The binder covers a surface of a TonB family protein from an unclassified Desulfovibrio where a helical face lies beside a set of strands. The binder is a 72-residue minibinder with a sheet and a helix of its own. All structures and binding effects described here are computed, and none has been measured.

Target sequence: GVPGGVVGGVVGGSTDVPATARNMALSKIVNAVERYKNYPKQARRIGAEGLAMLLVSVDAQGRVTVSSLQKSSGQASLDSATRELGEKLAGLDTGVRGAAFSVCVPVEYKLK

Starting binder sequence: DDEEDRRRFRFRFGNRPFDVEVDIFLRFIVVNFAGTEFVGPYKEEEFDEERILREVLLLMRFIFDFFESQLQ

In the starting model, binder E37 and V39, in the fourth strand, form backbone hydrogen bonds with target C104. Binder L26, F28 and P41 rest on the target's helical face, between N23 and E34, while the binder helix lies over target L51, M53 and P106. Each candidate carries mutations in the binder and is compared with the parent sequence, the best design up to that point.

The candidate combining E21L, V30A, G40T and F62I ranks worse. It has no reliable bound model, so its contacts are unknown. In the parent sequence, E21 hydrogen bonds to target N23, V30 rests on target L26, and F62 covers target L51, A52, M53 and P106. Losing a polar partner or nonpolar bulk could each explain the result.

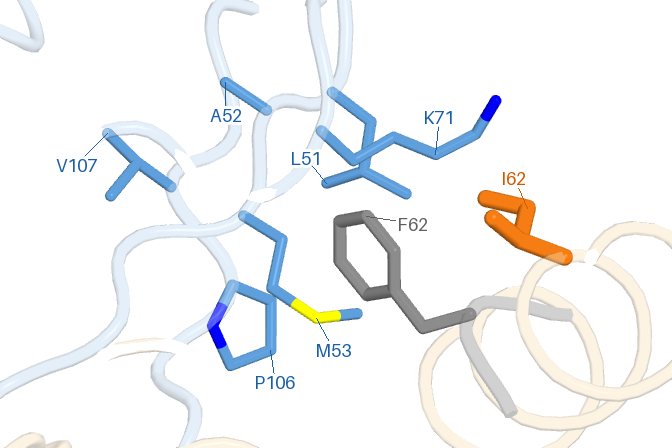
F62I is laid onto the parent pose near target L51, M53 and P106, with the old side chain gray, the new one orange and target residues blue. Here and below, any dashes link polar atoms that lie close in one sampled model; some don't hold up in repeat predictions, and the text doesn't count them.

Together, F38L, P41A, R54A and L59F are predicted to be harmful, and no dependable pose emerges. The candidate shrinks F38, which lies against target M53 and C104, and P41, which meets target V30 and E34. It also enlarges L59 beside target P106. Removing the positive charge of R54 near target K110 should ease repulsion, but any such benefit is outweighed.

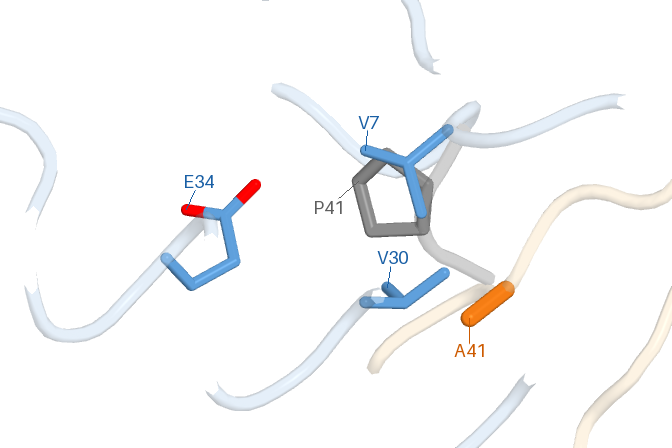
P41A is shown with target V7, V30 and E34.

With G40T, L58R and F62I, the design ranks better, and this candidate becomes the parent sequence. R58 trades leucine's contact with target L51 for a salt bridge to target E108, a plausible source of the gain. I62 keeps target L51 and P106 but leaves A52 and M53, while T40, like the glycine, only grazes target V30. The pose shifts: binder F66 reaches target K71, and binder L59 and D65 lose their packing. Since G40T and F62I are tolerated here, the first candidate's loss may stem from E21L or V30A.

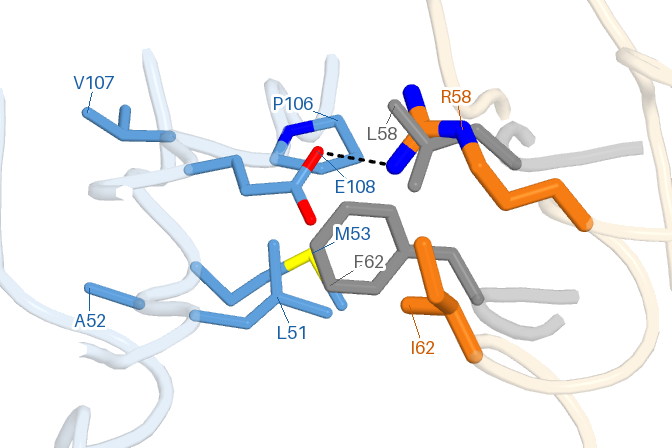
F62I and L58R are shown with target L51, M53, P106 and E108.

R8Q, F9V and L59I, made together, rank worse. Faint contacts from R8 to target G8 and from L59 to target P106 disappear, and position 9 has no lasting contact either way. Binder I62 gains target M53 in a shifted pose. These small differences do not clearly explain the decline.

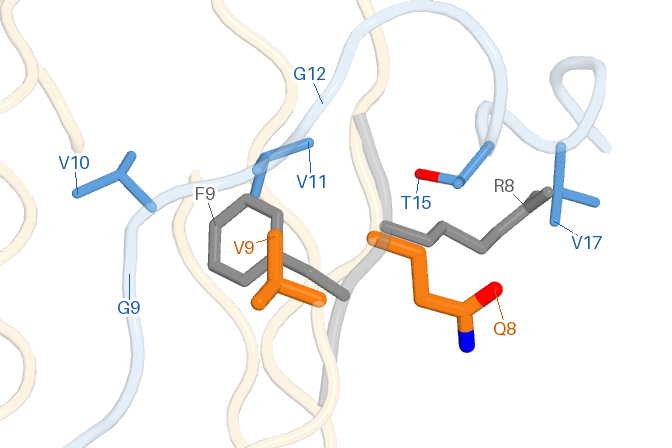
R8Q and F9V are shown with the old binder laid onto the new pose, near target V10, V11 and V17.

The combination of R10M, R27L and F28S is predicted to be very harmful. No convincing complex is obtained. Both arginines make only glancing contacts in the parent sequence, whereas F28 sits against target N23, L26 and S27. Replacing that ring with a small, polar serine is the likeliest cause, though it is not tested alone.

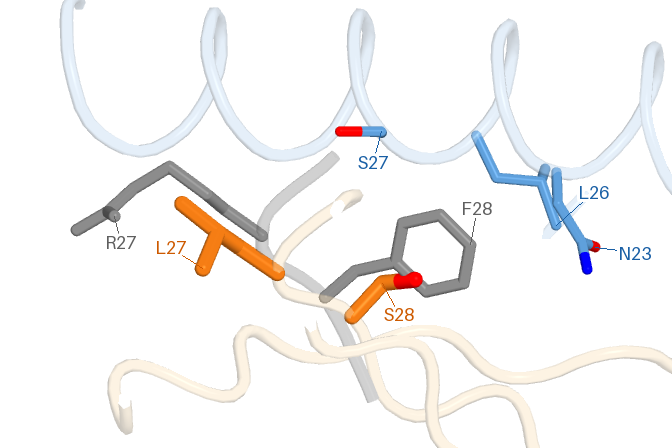
F28S and R27L are shown with target N23, L26 and S27.

I24Y, in a binder loop, is predicted to be helpful and is carried forward. Neither side chain stays in contact with the target, so the effect may be indirect. Nearby, binder D23 gains a hydrogen bond to target N23. The design also loses the backbone hydrogen bond from binder L26 to target S27, the packing of binder V30 on target L26, and the salt bridge from binder K43 to target E34, which suggests these are dispensable.

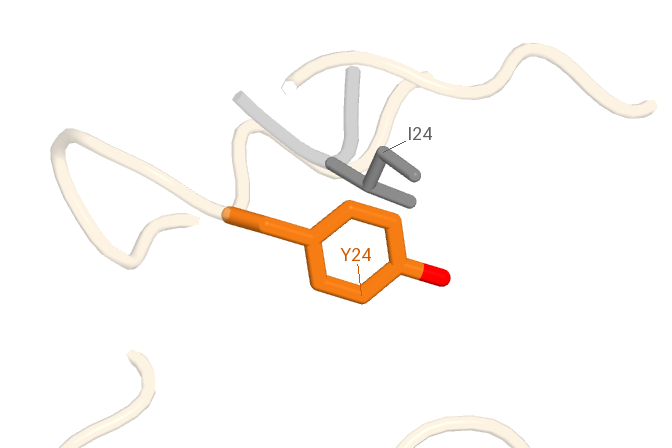
I24Y is shown with no target residue close enough to draw.

N15S is predicted to be harmless but brings no gain, so the parent sequence stays. Both asparagine and serine are small polar residues suited to a loop, and neither engages the target.

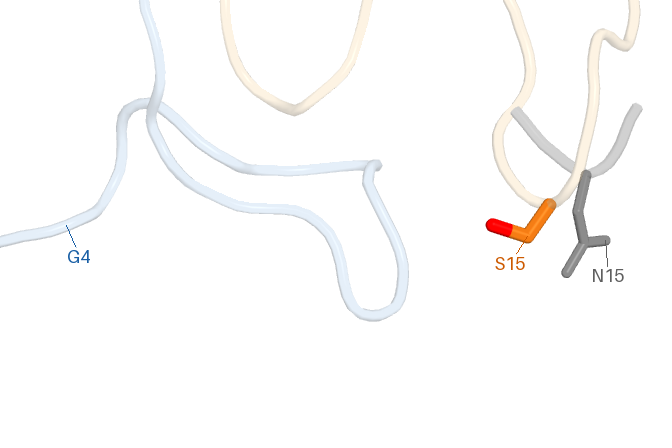
N15S is shown with target G4.

A candidate with R10Q, E21D and F38M ranks worse. Q10 loses the arginine's contact with target V6. Where E21 forms a salt bridge with target R22 and a hydrogen bond to target N23, the shorter D21 only brushes N23, suggesting that reach matters as well as charge. M38 retains target M53 and C104 and adds P106 in a shifted pose, yet the candidate as a whole declines.

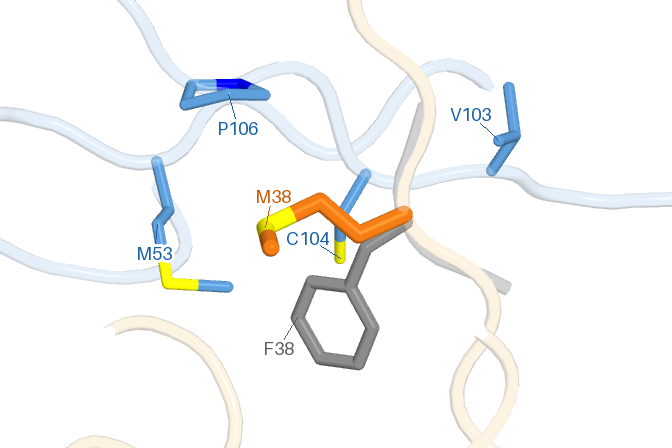
F38M is shown with target M53, V103, C104 and P106.

R6P, P41R and F66I together rank far worse. R41 looks attractive, keeping target V30 and E34 while adding a hydrogen bond to N31 and a salt bridge to E34. However, I66 loses target Q70, P6 loses light contacts around target T20, and the pose moves. Adding proline at one site and removing it at another may disturb the binder backbone more than the new polar contacts repay.

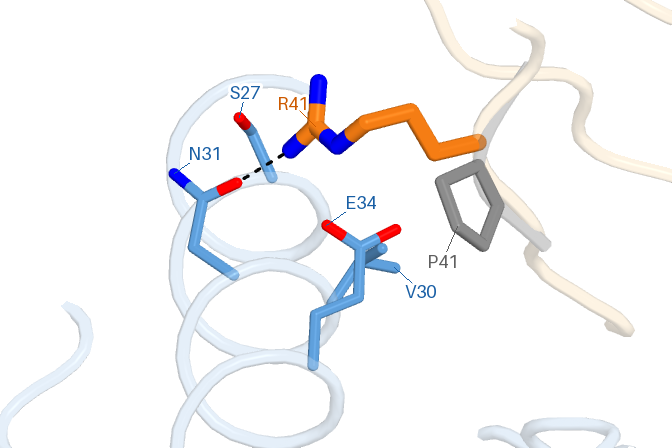
P41R is shown with target S27, V30, N31 and E34.

F11L ranks better and joins the parent sequence. This position in the first strand makes no sustained target contact with either residue, so the interface does not explain the gain. Leucine may simply fit the binder's own fold better.

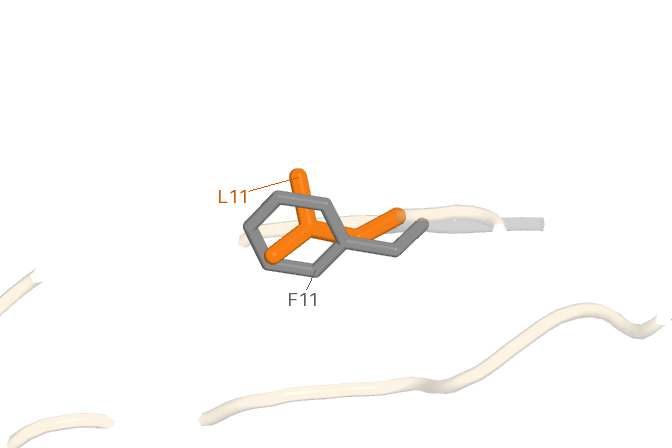
F11L is shown with no target residue within drawing range.

On its own, V39Y is predicted to be severely harmful. The model no longer places the binder with any certainty. In the parent sequence, V39 fits against target V30 and V103 while its backbone pairs with target C104. A tyrosine is probably too large for this space and may force the paired strands apart.

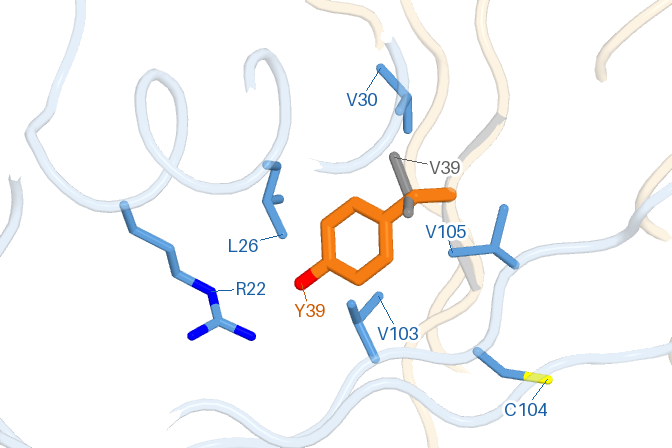
V39Y is laid onto the parent pose near target L26, V30, V103 and C104.

The set R12I, D19F and E21L ranks far worse. Leucine cannot keep the hydrogen bond from E21 to target N23 and makes only marginal contact there. In the altered pose, F19 finds target V11 and binder I62 meets target P106, while position 12 remains unengaged. E21L has now appeared in two losing candidates, which hints that this site needs a polar group.

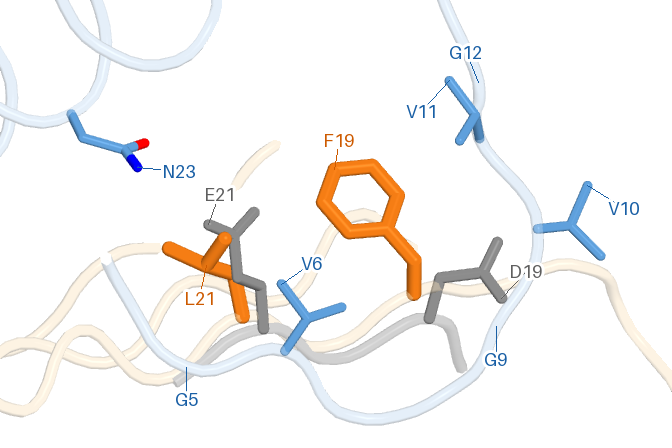
D19F and E21L are shown with the old binder laid onto the new pose, near target V11 and N23.

F28Y adds only a hydroxyl group, yet it is predicted to be very harmful. The ring still lies against target N23, L26 and S27, and it gains a hydrogen bond to N23. The pose shifts, however, and binder D23 loses its own bond to that residue. The hydroxyl may displace a better partner or crowd a snug site. Together with the serine variant, this points to a preference for a nonpolar ring.

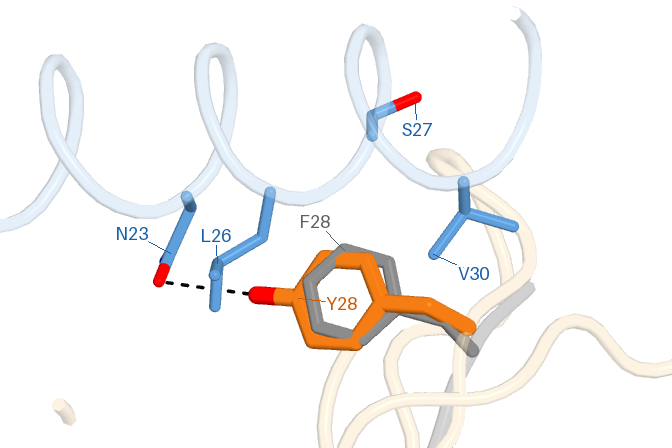
F28Y is shown with target N23, L26, S27 and V30.

F9Y, R12I and L53F leave the ranking about level and are not adopted. None of these positions holds a contact with the target before or after, although binder E37 picks up target V103. R12I thus seems an unlikely cause of the large loss seen when it accompanies D19F and E21L.

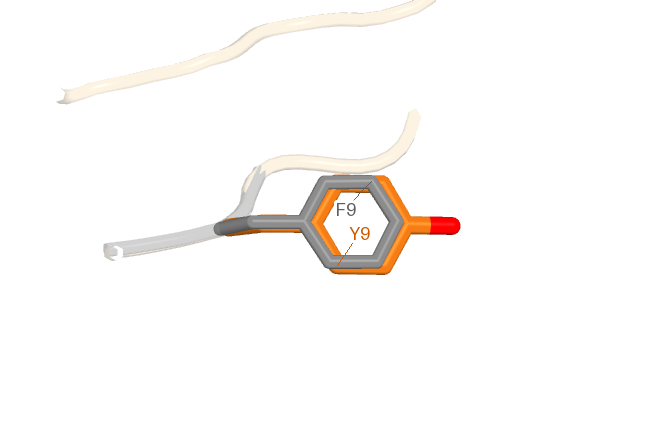
F9Y is shown with no target residue near enough to appear.

E21Q is predicted to be harmless, and the parent sequence is unchanged. Glutamine keeps the hydrogen bond to target N23, with a shift in pose that brings binder E37 against target V103. Since it matches glutamate in length but lacks the charge, reach and hydrogen bonding appear to matter more here than a negative charge.

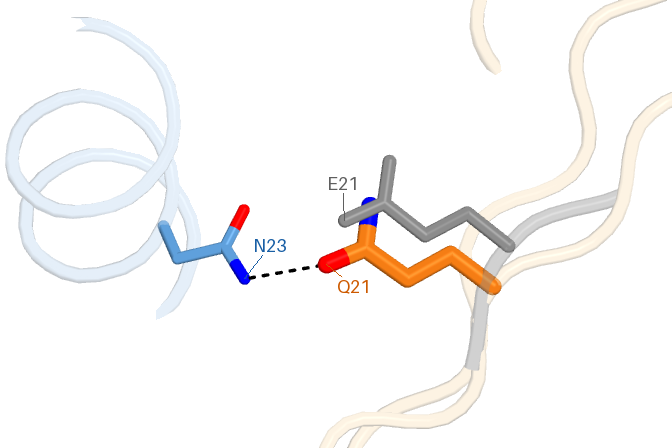
E21Q is shown with target N23.

The candidate carrying R6I, R12I, F47G and L57R ranks better and becomes the parent sequence. R6 skims target A19, T20 and N23, whereas I6 skims only N23, and the other positions have no persistent target contact. The pose shifts, but no new contact accounts for the gain. Isoleucine's preference for strands could help the binder's sheet, though no single mutation can be credited.

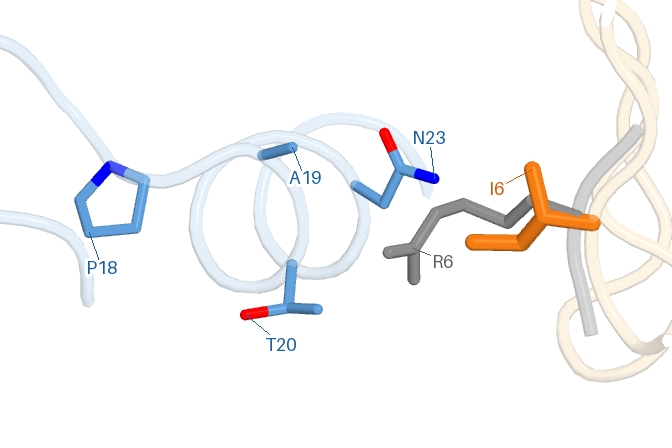
R6I is shown with target P18, A19, T20 and N23.

F9Y, D19F and F67W are jointly predicted to be helpful, and all are kept. None has a stable contact with the target, so the reason is unclear. F19 does not reach target V11 in this model. Its presence in an improved design further implicates E21L in the earlier loss, although the surrounding sequence differs.

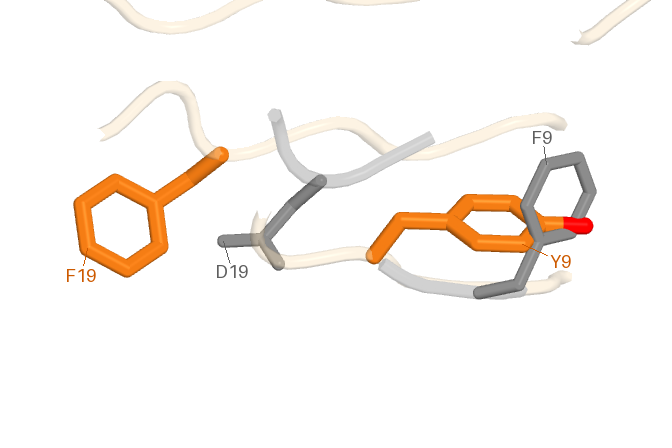
F9Y and D19F are shown with no target residue close enough to include.

With F66Y the ranking hardly moves, and phenylalanine is retained. Tyrosine preserves the contacts with target Q70 and K71 and adds a hydrogen bond to the Q70 backbone. This site accepts a hydroxyl, unlike binder position 28, perhaps because it is more open to solvent, where the new bond merely replaces one to water.

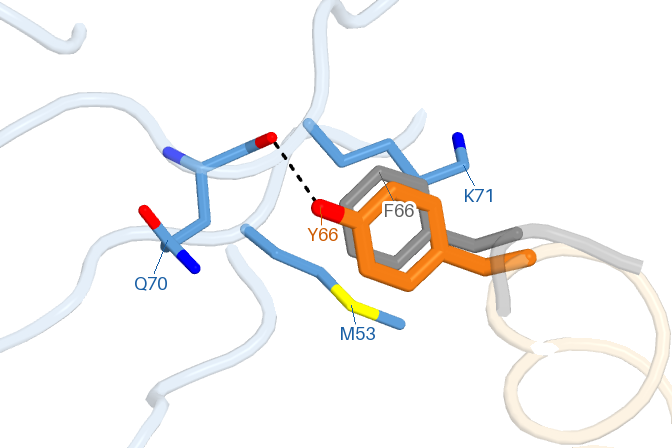
F66Y is shown with target M53, Q70 and K71.

D2E is predicted to be neutral and is not carried forward. The pose shifts, but the mutation conserves charge near the binder's N terminus, and neither residue settles against the target.

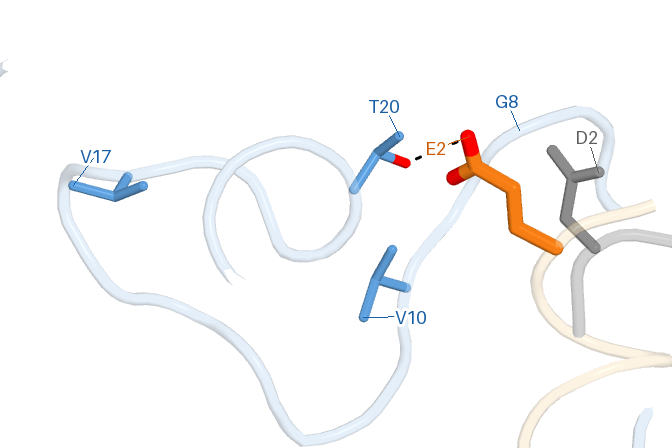
D2E is shown with target G8, V10, V17 and T20.

The best design overall carries R6I, F9Y, F11L, R12I, D19F, I24Y, G40T, F47G, L57R, L58R, F62I, F66 unchanged, and F67W. It ranks far better than the starting binder, and its interface is predicted with confidence.

Final binder sequence: DDEEDIRRYRLIFGNRPFFVEVDYFLRFIVVNFAGTEFVTPYKEEEGDEERILREVRRLMRIIFDFWESQLQ

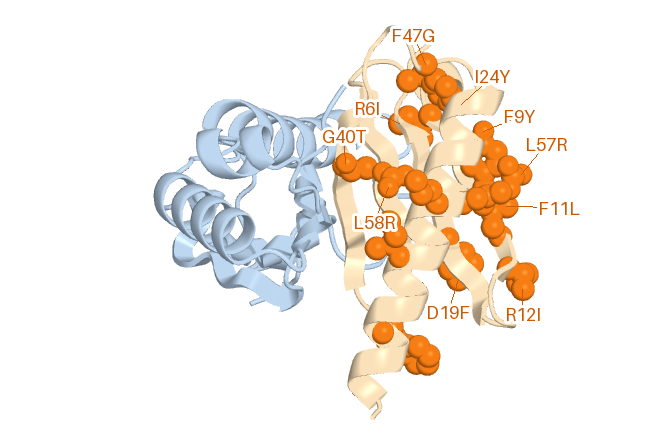
The final complex is shown with the target pale blue, the binder pale orange and side chains that differ from the start as orange spheres.

The predictions favor a binder whose strand pairs with the backbone of target C104 through positions 37 and 39. Position 39 suits a compact nonpolar residue such as valine, against target L26, V30 and V103. Beside it, the best design keeps F38 on target M53 and C104, and P41 on target V30 and E34. On the target's helical face, the models favor binder L26 and F28 around target N23 and S27, D23 as a hydrogen bond partner for target N23, and E37 paired with target R22. Position 21 appears to need a long polar side chain, either glutamate or glutamine.

Along the binder helix, the favored arrangement has R58 facing target E108, I62 on target L51, and an aromatic ring at position 66 against target Q70 and K71. Binder E55 remains near the like charge of target E108, a possible repulsion that is untested. The clearest things to avoid are tyrosine at binder positions 28 and 39. Serine at 28 and leucine or aspartate at 21 are also suspect, on evidence from combined mutations only. An extra hydrogen bond does not by itself improve predicted binding, and several gains come from positions away from the target, so the binder's own fold probably deserves as much attention as its contacts.